# Antibody recognition of a DUF6894 family protein

The target was a DUF6894 family protein from Methylobacterium.

Target sequence: MPRFFFDTFDGLVVFDDEGTDLPDRAAARRHAHRALSDMMQSAPDRGSSVQFRADVRDAQNRRIMTATISFAIDETD

Starting antibody Fv, with heavy and light chains each numbered sequentially: VH: QVQLQQSGPELVRPGVSVKISCKGSGYTFTDYYIHWVKQSHAESLEWIGVIRPRYGFTNYNQKFKDKATMTVDISSSTAYLELARLTSEDSAIYYCARGSIALDGFRYWGQGTLVTVSS VL: DIVMTQTPKFLLVSAGDKVTITCKASQSIDKYLTWYQQKPGQSPKLLIYYASVRAAGVPDRFTGSGYGTDFTFTISTVQAEDLAVYFCQQDYKYPDTFGGGTKVEIK

Predicted structure:
């Protein structure tokens, strides 16, 4: 079963050195999406904009996808 | 090698507070989440919440928001669960467990801390 | 909250039997379903995550399957050391919730 590594960026970089076994690349994509959603729900209000990123690496240490979630509020009164 | 070591059992009277510790070792403490779980009896597990040690970010089960406070001390790699205004319904085993953003389950659990509230 | 209904509550089986446990979620949780084993006097142990992925070191006799709301956990050939309470858990949406547990005894 292939192993994937999820590096995250939520203001600071966290490198995943343990990895997670998942059936395929589609499962890795779902996990990246869920990780970003969870970071957004767990973060305190950071003002008018925030960005989180998850980089997925395979067992050969190759970055195979990057997922990003961004939020911005423009107050127009 | 990864270990979560919890503080020992607590026997307390109703109305007081207790603070349980969970010390992580064998990994980078700030890279993983700490979850807290209550076990009232053999077939009852309840999720209390999660804390992210790097920034102290928390998400609580609403059922426990007025009962439980989760904190961390990064310098000692220790998470804490404080339970307030204890009643007999708070008597349980309390576990800390390590999770990750990869949602790959709770791979490591503390040994549990028995809290007994008696009058 | 997502309610996890776990059945059966209790199983008494012989060594070598197949054990089947089900969890039903009150709404879709995709594949974010985890199975734990808790032996007497011990902390829960992760067996399966993402509905079907065995954690490292977990024997092949333990399998999981399912998607959406209906999930199944199987022990293909139960052994004496498998005496435990088994729990499912969803971590799709906060608060995380657990099934009510299944006690497996070996005669």
């Amino acid at each position: 079963m292939p192993r994937f590594f999820f590096d995250t960026f939520d203001g600071l970089v966290v490198f995943d050195d343990e990895g997670t076994d998942l059936p395929d690349r589609a499962a890795a994509r779902r996990h990246a999406h869920r990780a970003l959603s969870d970071m957004m729900q767990s973060a305190p209000d950071r003002g008018s904009s925030v960005q989180f990123r998850a980089d997925v690496r395979d067992a050969q240490n190759r970055r195979i996808m990057t997922a990003t979630i961004s939020f911005a509020i423009d107050e127009t009164d | 090698q990864v270990q979560l070591q919890q503080s020992g059992p607590e026997l307390v009277r109703p109305g007081v507070s207790v603070k349980i510790s969970c010390k992580g070792s064998g990994y980078t403490f700030t890279d993983y989440y700490i979850h807290w779980v209550k076990q009232s009896h053999a077939e009852s597990l309840e999720w209390i919440g999660v804390i992210r040690p790097r920034y102290g970010f928390t998400n609580y089960n609403q059922k426990f928001k007025d009962k439980a406070t989760m904190t961390v001390d990064i310098s000692s790699s220790t998470a804490y669960l404080e339970l307030a205004r204890l009643t007999s319904e708070d008597s349980a085993i309390y576990y800390c467990a390590r999770g990750s953003i990869a949602l790959d389950g709770f791979r490591y659990w503390g040994q549990g801390t028995l809290v007994t509230v008696s009058s | 909250d997502i309610v996890m209904t776990q059945t059966p509550k209790f199983l008494l089986v012989s060594a070598g039997d197949k054990v089947t446990i089900t969890c039903k979620a009150s709404q879709s949780i995709d594949k974010y379903l985890t199975w734990y084993q808790q032996k007497p006097g011990q902390s829960p142990k992760l067996l399966i995550y993402y509905a079907s992925v065995r954690a490292a070191g977990v024997p092949d006799r333990f399998t999981g399957s399912g998607y959406g709301t209906d999930f199944t956990f199987t022990i293909s050939t139960v052994q004496a050391e498998d005496l435990a309470v088994y729990f499912c858990q969803q971590d799709y949406k906060y608060p995380d919730t657990f099934g009510g547990g299944t006690k497996v005894e070996i005669k």

All structures and binding effects were computed rather than measured.

## Design 1

With heavy Arg107→Gln / light Tyr50→His, the modelled complex seemed far more loosely bound than the starting design, which remained the baseline. Light Tyr50 had rested against target Leu22, Pro23, Ala27 and His31 and hydrogen-bonded to Arg30, whereas heavy Arg107 had no consistent partner. The variant could not be placed reliably, but shrinking so well-connected a ring was the likelier cause.

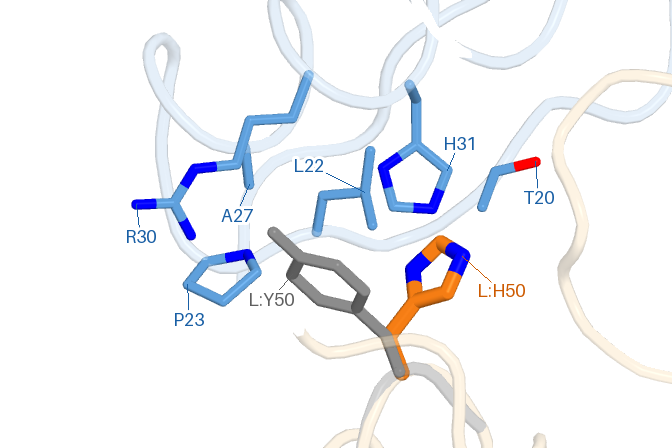
Light Tyr50→His overlaid on the earlier pose near target Leu22, Pro23, Arg30 and His31, with the old side chain gray, the new orange and the target blue. Here and below, any dashes link polar atoms that lie close in one sampled model; the text goes by what most predictions agree on, which may be fewer bonds.

## Design 2

In silico, the light Asp30→Ser / light Asp91→Leu variant's affinity declined sharply relative to the baseline. Light Asp30 had grazed target Arg30, and light Asp91 had made a backbone hydrogen bond to target Arg34. Removing two acids near these arginines may have weakened electrostatic attraction, although no dependable structure confirmed this.

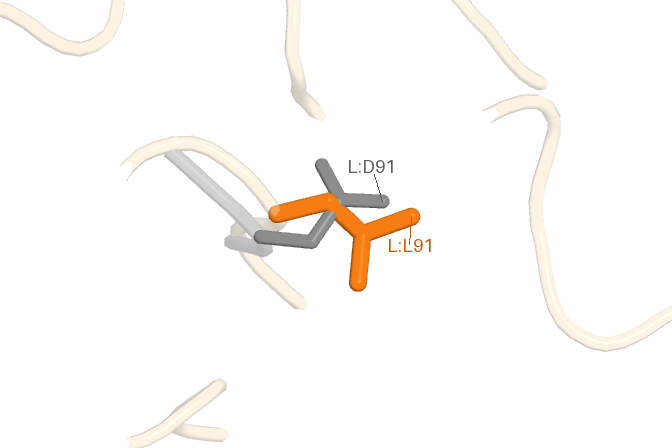
Light Asp91→Leu overlaid on the earlier pose, with no target residue close enough to draw.

## Design 3

The predicted effect of heavy Arg52→Val / heavy Phe57→Glu / light Tyr92→Asp was to lower affinity. Heavy Arg52 had formed a salt bridge with target Asp10, heavy Phe57 had covered target Ala43 and Pro44, and light Tyr92 had leaned on target Arg34. The new geometry was uncertain, and losing the charge pair or either ring could have mattered.

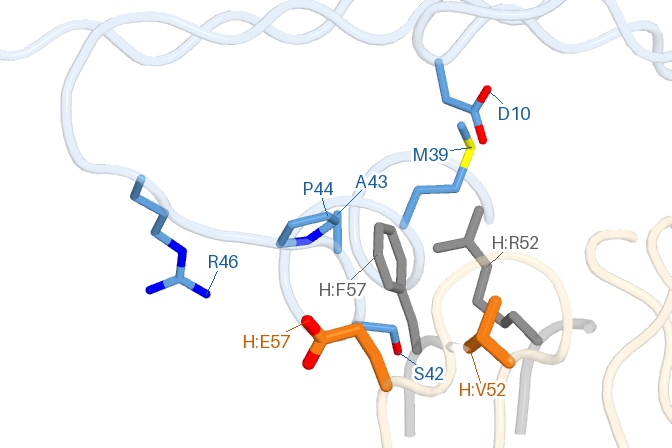
Heavy Phe57→Glu / heavy Arg52→Val near target Asp10, Ala43 and Pro44.

## Design 4

Making heavy Leu103→Phe / light Tyr49→Asp was expected to compromise binding. Heavy Leu103 had lain against target Arg34, while light Tyr49, a framework residue, had touched target Thr20 and hydrogen-bonded to the Asp21 backbone. A short acid would probably fit poorly beside that aspartate, but the variant's contacts were unresolved.

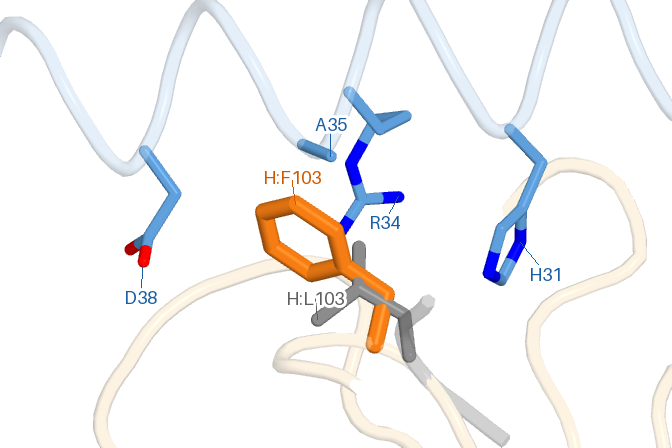
Heavy Leu103→Phe near target His31, Arg34, Ala35 and Asp38.

## Design 5

Carrying heavy Ser100→Gly / light Tyr32→Trp, the binder improved in predicted binding and became the baseline. Light Tyr32 had touched target Arg34 and hydrogen-bonded to the Arg30 backbone. Tryptophan gave up that bond but spread across target Arg30, His31 and Arg34, and heavy Arg52 gained contact with target Ser42.

A broad indole suits the flat faces of arginine and histidine. Since neither residue at heavy position 100 consistently met the target, the ring was the more visible explanation, though glycine may have relaxed its loop.

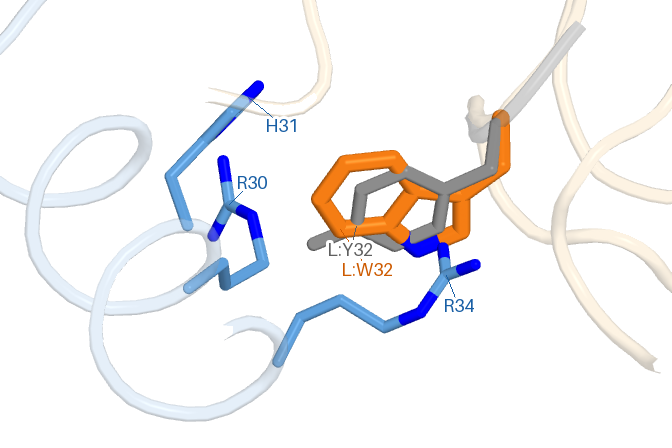
Light Tyr32→Trp beside target Arg30, His31 and Arg34.

## Design 6

With light Tyr50→Leu / light Asp91→Asn, the computed complex seemed much more loosely bound. Leucine lacked both the ring that had spanned the patch around target Pro23 and the hydroxyl that had bonded to target Arg30. Asparagine could in principle have preserved the backbone bond to target Arg34, so suspicion fell on losing the tyrosine, without a trustworthy structure to settle it.

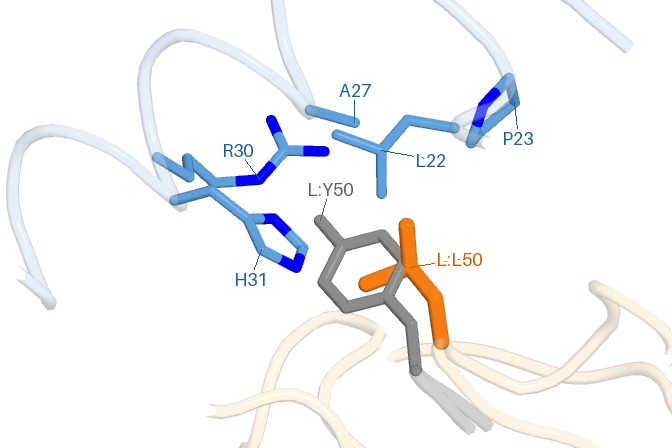
Light Tyr50→Leu among target Leu22, Pro23, Ala27, Arg30 and His31.

## Design 7

In silico, the heavy Phe57→Tyr / heavy Leu103→Ser / light Ala55→Tyr variant's affinity improved over the baseline, and all three changes were kept. The ring at heavy position 57 shifted from target Ala43 and Pro44 to Ser42 and Ala43. Heavy Ser103 maintained contact with target Arg34 and added a backbone hydrogen bond to His31, while light position 55 still had no regular partner.

Elsewhere, heavy Arg52 switched its salt bridge from target Asp38 to Asp10, and heavy Arg107 engaged target Glu18 and the Gly19 backbone. The gain may have reflected this wider resettling.

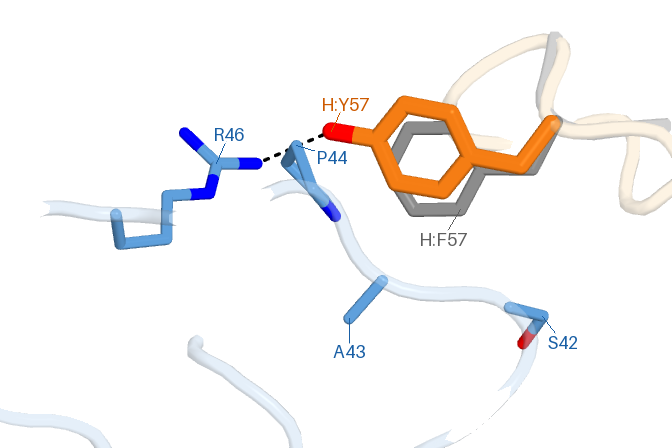
Heavy Phe57→Tyr beside target Ser42, Ala43 and Pro44.

## Design 8

The modelled effect of heavy Tyr57→Lys / light Tyr49→Val was a large drop in affinity. One lost ring had lain on target Ser42 and Ala43, the other on Thr20. The new arrangement was unclear, but valine could not have replaced the hydroxyl's bond to the target Asp21 backbone.

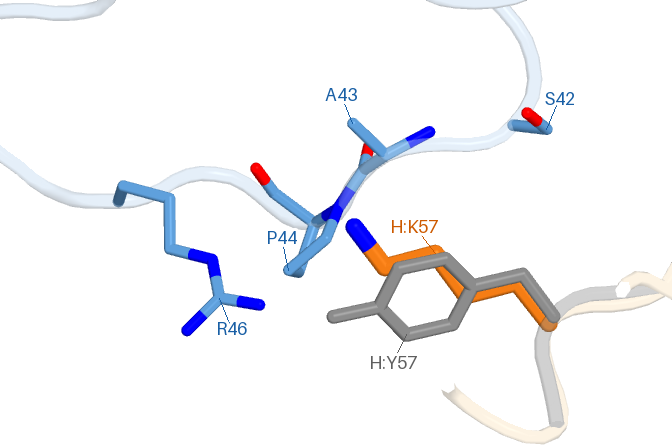
Heavy Tyr57→Lys overlaid on the earlier pose near target Ser42, Ala43 and Arg46.

## Design 9

Introducing heavy Tyr108→Leu / light Asp91→Pro was predicted to leave binding about the same, so the baseline stood. Heavy Tyr108 had only brushed target Glu18, and leucine made no lasting contact. Light Pro91 lost a salt bridge to target Arg34 but kept the backbone hydrogen bond, and light Tyr92 added another. Contacts with target His31 and Leu22 lapsed elsewhere. The acid at light position 91 thus appeared dispensable here.

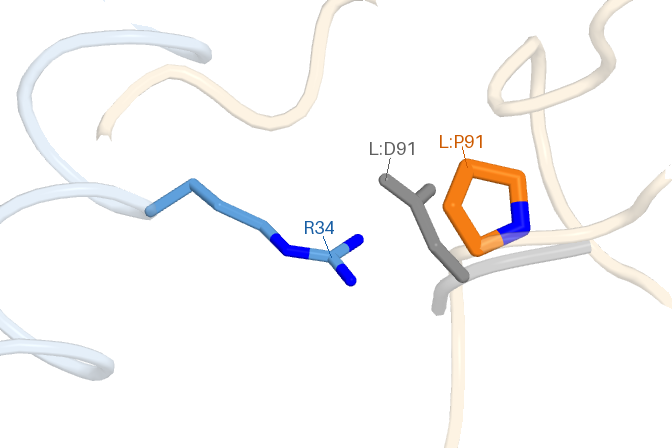
Light Asp91→Pro beside target Arg34.

## Design 10

Carrying heavy Tyr57→Phe / light Val53→Asn / light Asp91→Glu, the binder was severely impaired in predicted binding. Light Val53 had nestled against target Met1 and Asp21, where polar asparagine might pack less well. Longer glutamate might have disturbed the pairing with target Arg34, and phenylalanine removed a hydroxyl near target Ser42. No reliable structure separated these possibilities.

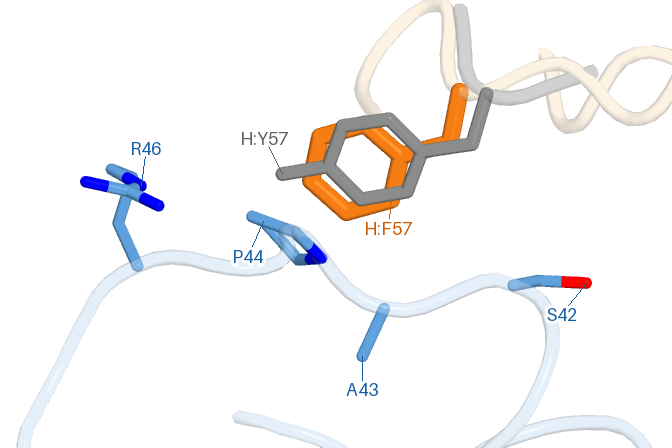
Heavy Tyr57→Phe beside target Ser42, Ala43 and Pro44.

## Design 11

With heavy Ser103→Leu / heavy Asp104→Phe / light Trp32→Tyr, the modelled complex seemed about as tightly bound, and the baseline was retained. Light Tyr32 reached only target Arg34. Heavy Leu103 lost the backbone bond to target His31, which heavy Ala102 took over. Heavy Phe104 traded a hydrogen bond to target Thr20 for broader packing across Thr20, Leu22 and His31. Gains and losses plausibly cancelled.

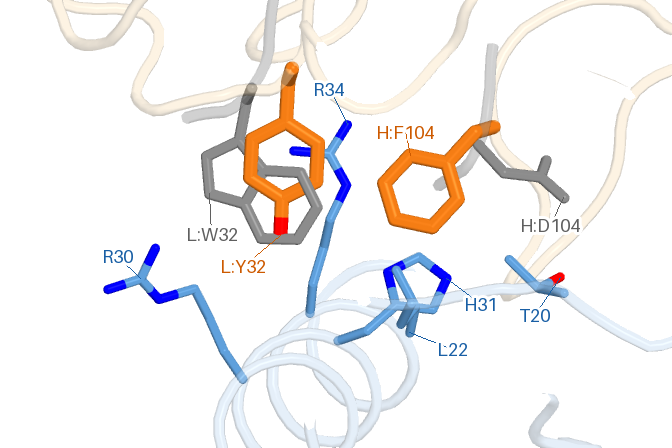
Light Trp32→Tyr / heavy Asp104→Phe near target Thr20, Leu22, His31 and Arg34.

## Design 12

In silico, the heavy Tyr57→Met / heavy Ala102→His / light Val53→Asn variant's affinity fell far below the baseline. Heavy Ala102 had sat against target Phe6, perhaps leaving no room for histidine. The other changes removed the ring beside target Ser42 and the nonpolar partner of target Met1. With the binding geometry undetermined, none could be singled out.

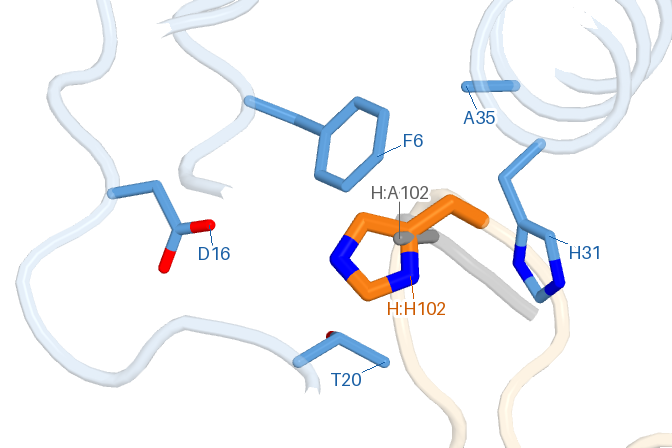
Heavy Ala102→His near target Phe6, Asp16, Thr20 and His31.

## Design 13

The computed effect of heavy Tyr55→Ser / light Tyr49→Ser was to lower affinity greatly. Heavy Tyr55 had touched and hydrogen-bonded to target Asp10, whereas serine met Pro44 instead. Light Ser49 no longer held target Thr20 or Asp21. Neighbouring light Tyr50 also lost target Leu22 and Pro23, and heavy Asp104 its packing against target Thr20, suggesting that light Tyr49 had supported the whole patch.

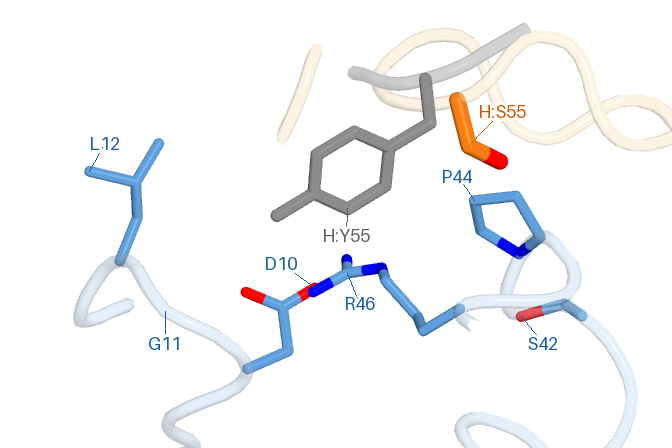
Heavy Tyr55→Ser near target Asp10, Pro44 and Arg46.

## Design 14

Making heavy Ser103→Asp / light Trp32→Tyr was expected to weaken binding. Heavy Asp103 gave up serine's contacts with target His31 and Arg34 and brought a negative charge close to Asp38. Light Tyr32 again touched only target Arg34. Repulsion probably compounded the reduced packing, this time without heavy Phe104 to compensate.

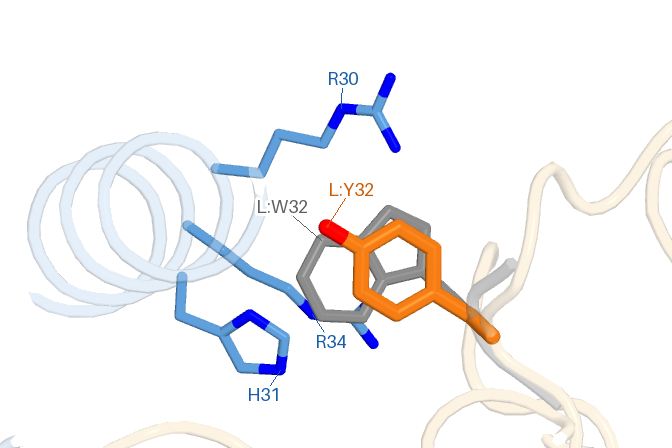
Light Trp32→Tyr beside target Arg30, His31 and Arg34.

## Design 15

Carrying heavy Arg52→His / heavy Asp104→Thr, the binder improved in modelled binding and replaced the baseline. Heavy His52 merely grazed target Asp10, losing arginine's salt bridge there and its hydrogen bond to target Ser42. Heavy Thr104 met target Arg34 instead of Thr20, while heavy Ser103 moved the opposite way and lost its bond to target His31. Heavy Arg54 also lost a bridge to target Asp10. These contacts did not explain the gain.

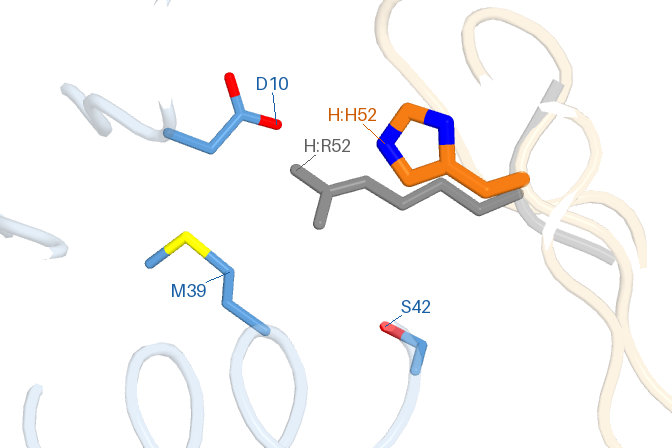
Heavy Arg52→His near target Asp10, Met39 and Ser42.

## Design 16

With heavy Tyr33→Pro / heavy His52→Lys, the predicted complex seemed more tightly bound, and both changes were kept. Proline abandoned the tyrosine's hydrogen bond to target Ser42, but heavy Lys52 supplied one and formed a salt bridge with target Asp38. Heavy Tyr55 gained target Pro44 and Arg46, and heavy Tyr57 exchanged target Ala43 for Gln41. Removing the ring may have let lysine reach its acidic partner.

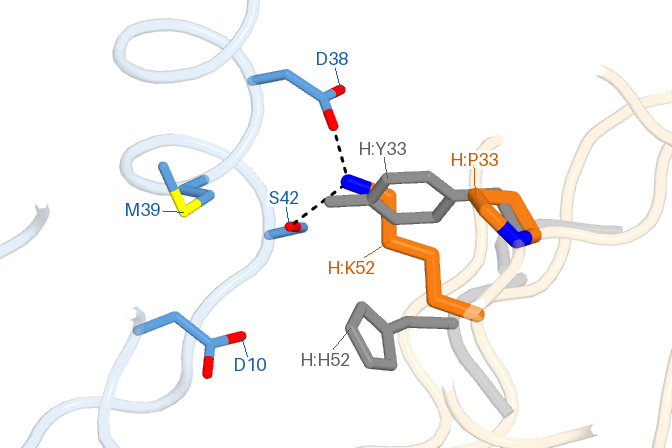
Heavy His52→Lys / heavy Tyr33→Pro near target Asp10, Asp38 and Ser42.

## What the predictions favored

Design 16 was the best overall, with predicted binding far better than the start. It accumulated the changes of designs 5, 7, 15 and 16.

Final sequence: VH: QVQLQQSGPELVRPGVSVKISCKGSGYTFTDYPIHWVKQSHAESLEWIGVIKPRYGYTNYNQKFKDKATMTVDISSSTAYLELARLTSEDSAIYYCARGGIASTGFRYWGQGTLVTVSS VL: DIVMTQTPKFLLVSAGDKVTITCKASQSIDKWLTWYQQKPGQSPKLLIYYASVRYAGVPDRFTGSGYGTDFTFTISTVQAEDLAVYFCQQDYKYPDTFGGGTKVEIK

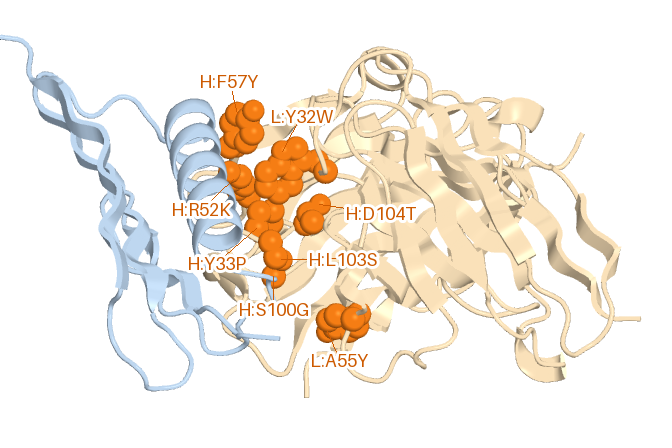
The final complex, with the target pale blue, the binder pale orange and side chains differing from the start as orange spheres.

Because changes always came in groups, individual preferences remained inferences. On the light chain, the predictions favored aromatics: Trp32 across target Arg30, His31 and Arg34, and Tyr49 and Tyr50 along target Thr20 to Pro23, beside nonpolar light Val53. Light position 91 accepted aspartate or proline, both preserving the backbone bond to target Arg34.

On the heavy chain, they favored positive charges facing acids, with Lys52 at target Asp38, Arg54 at target Asp10, and Arg98 and Arg107 at target Glu18. Heavy Tyr55 and Tyr57 covered the stretch from target Gln41 to Arg46, while nonpolar heavy Ile101 and Ala102 met target Phe6.

The predictions argued against replacing light Tyr49 or Tyr50, putting asparagine at light position 53, removing the rings at heavy positions 55 and 57, enlarging heavy Ala102, or placing an acid at heavy position 103.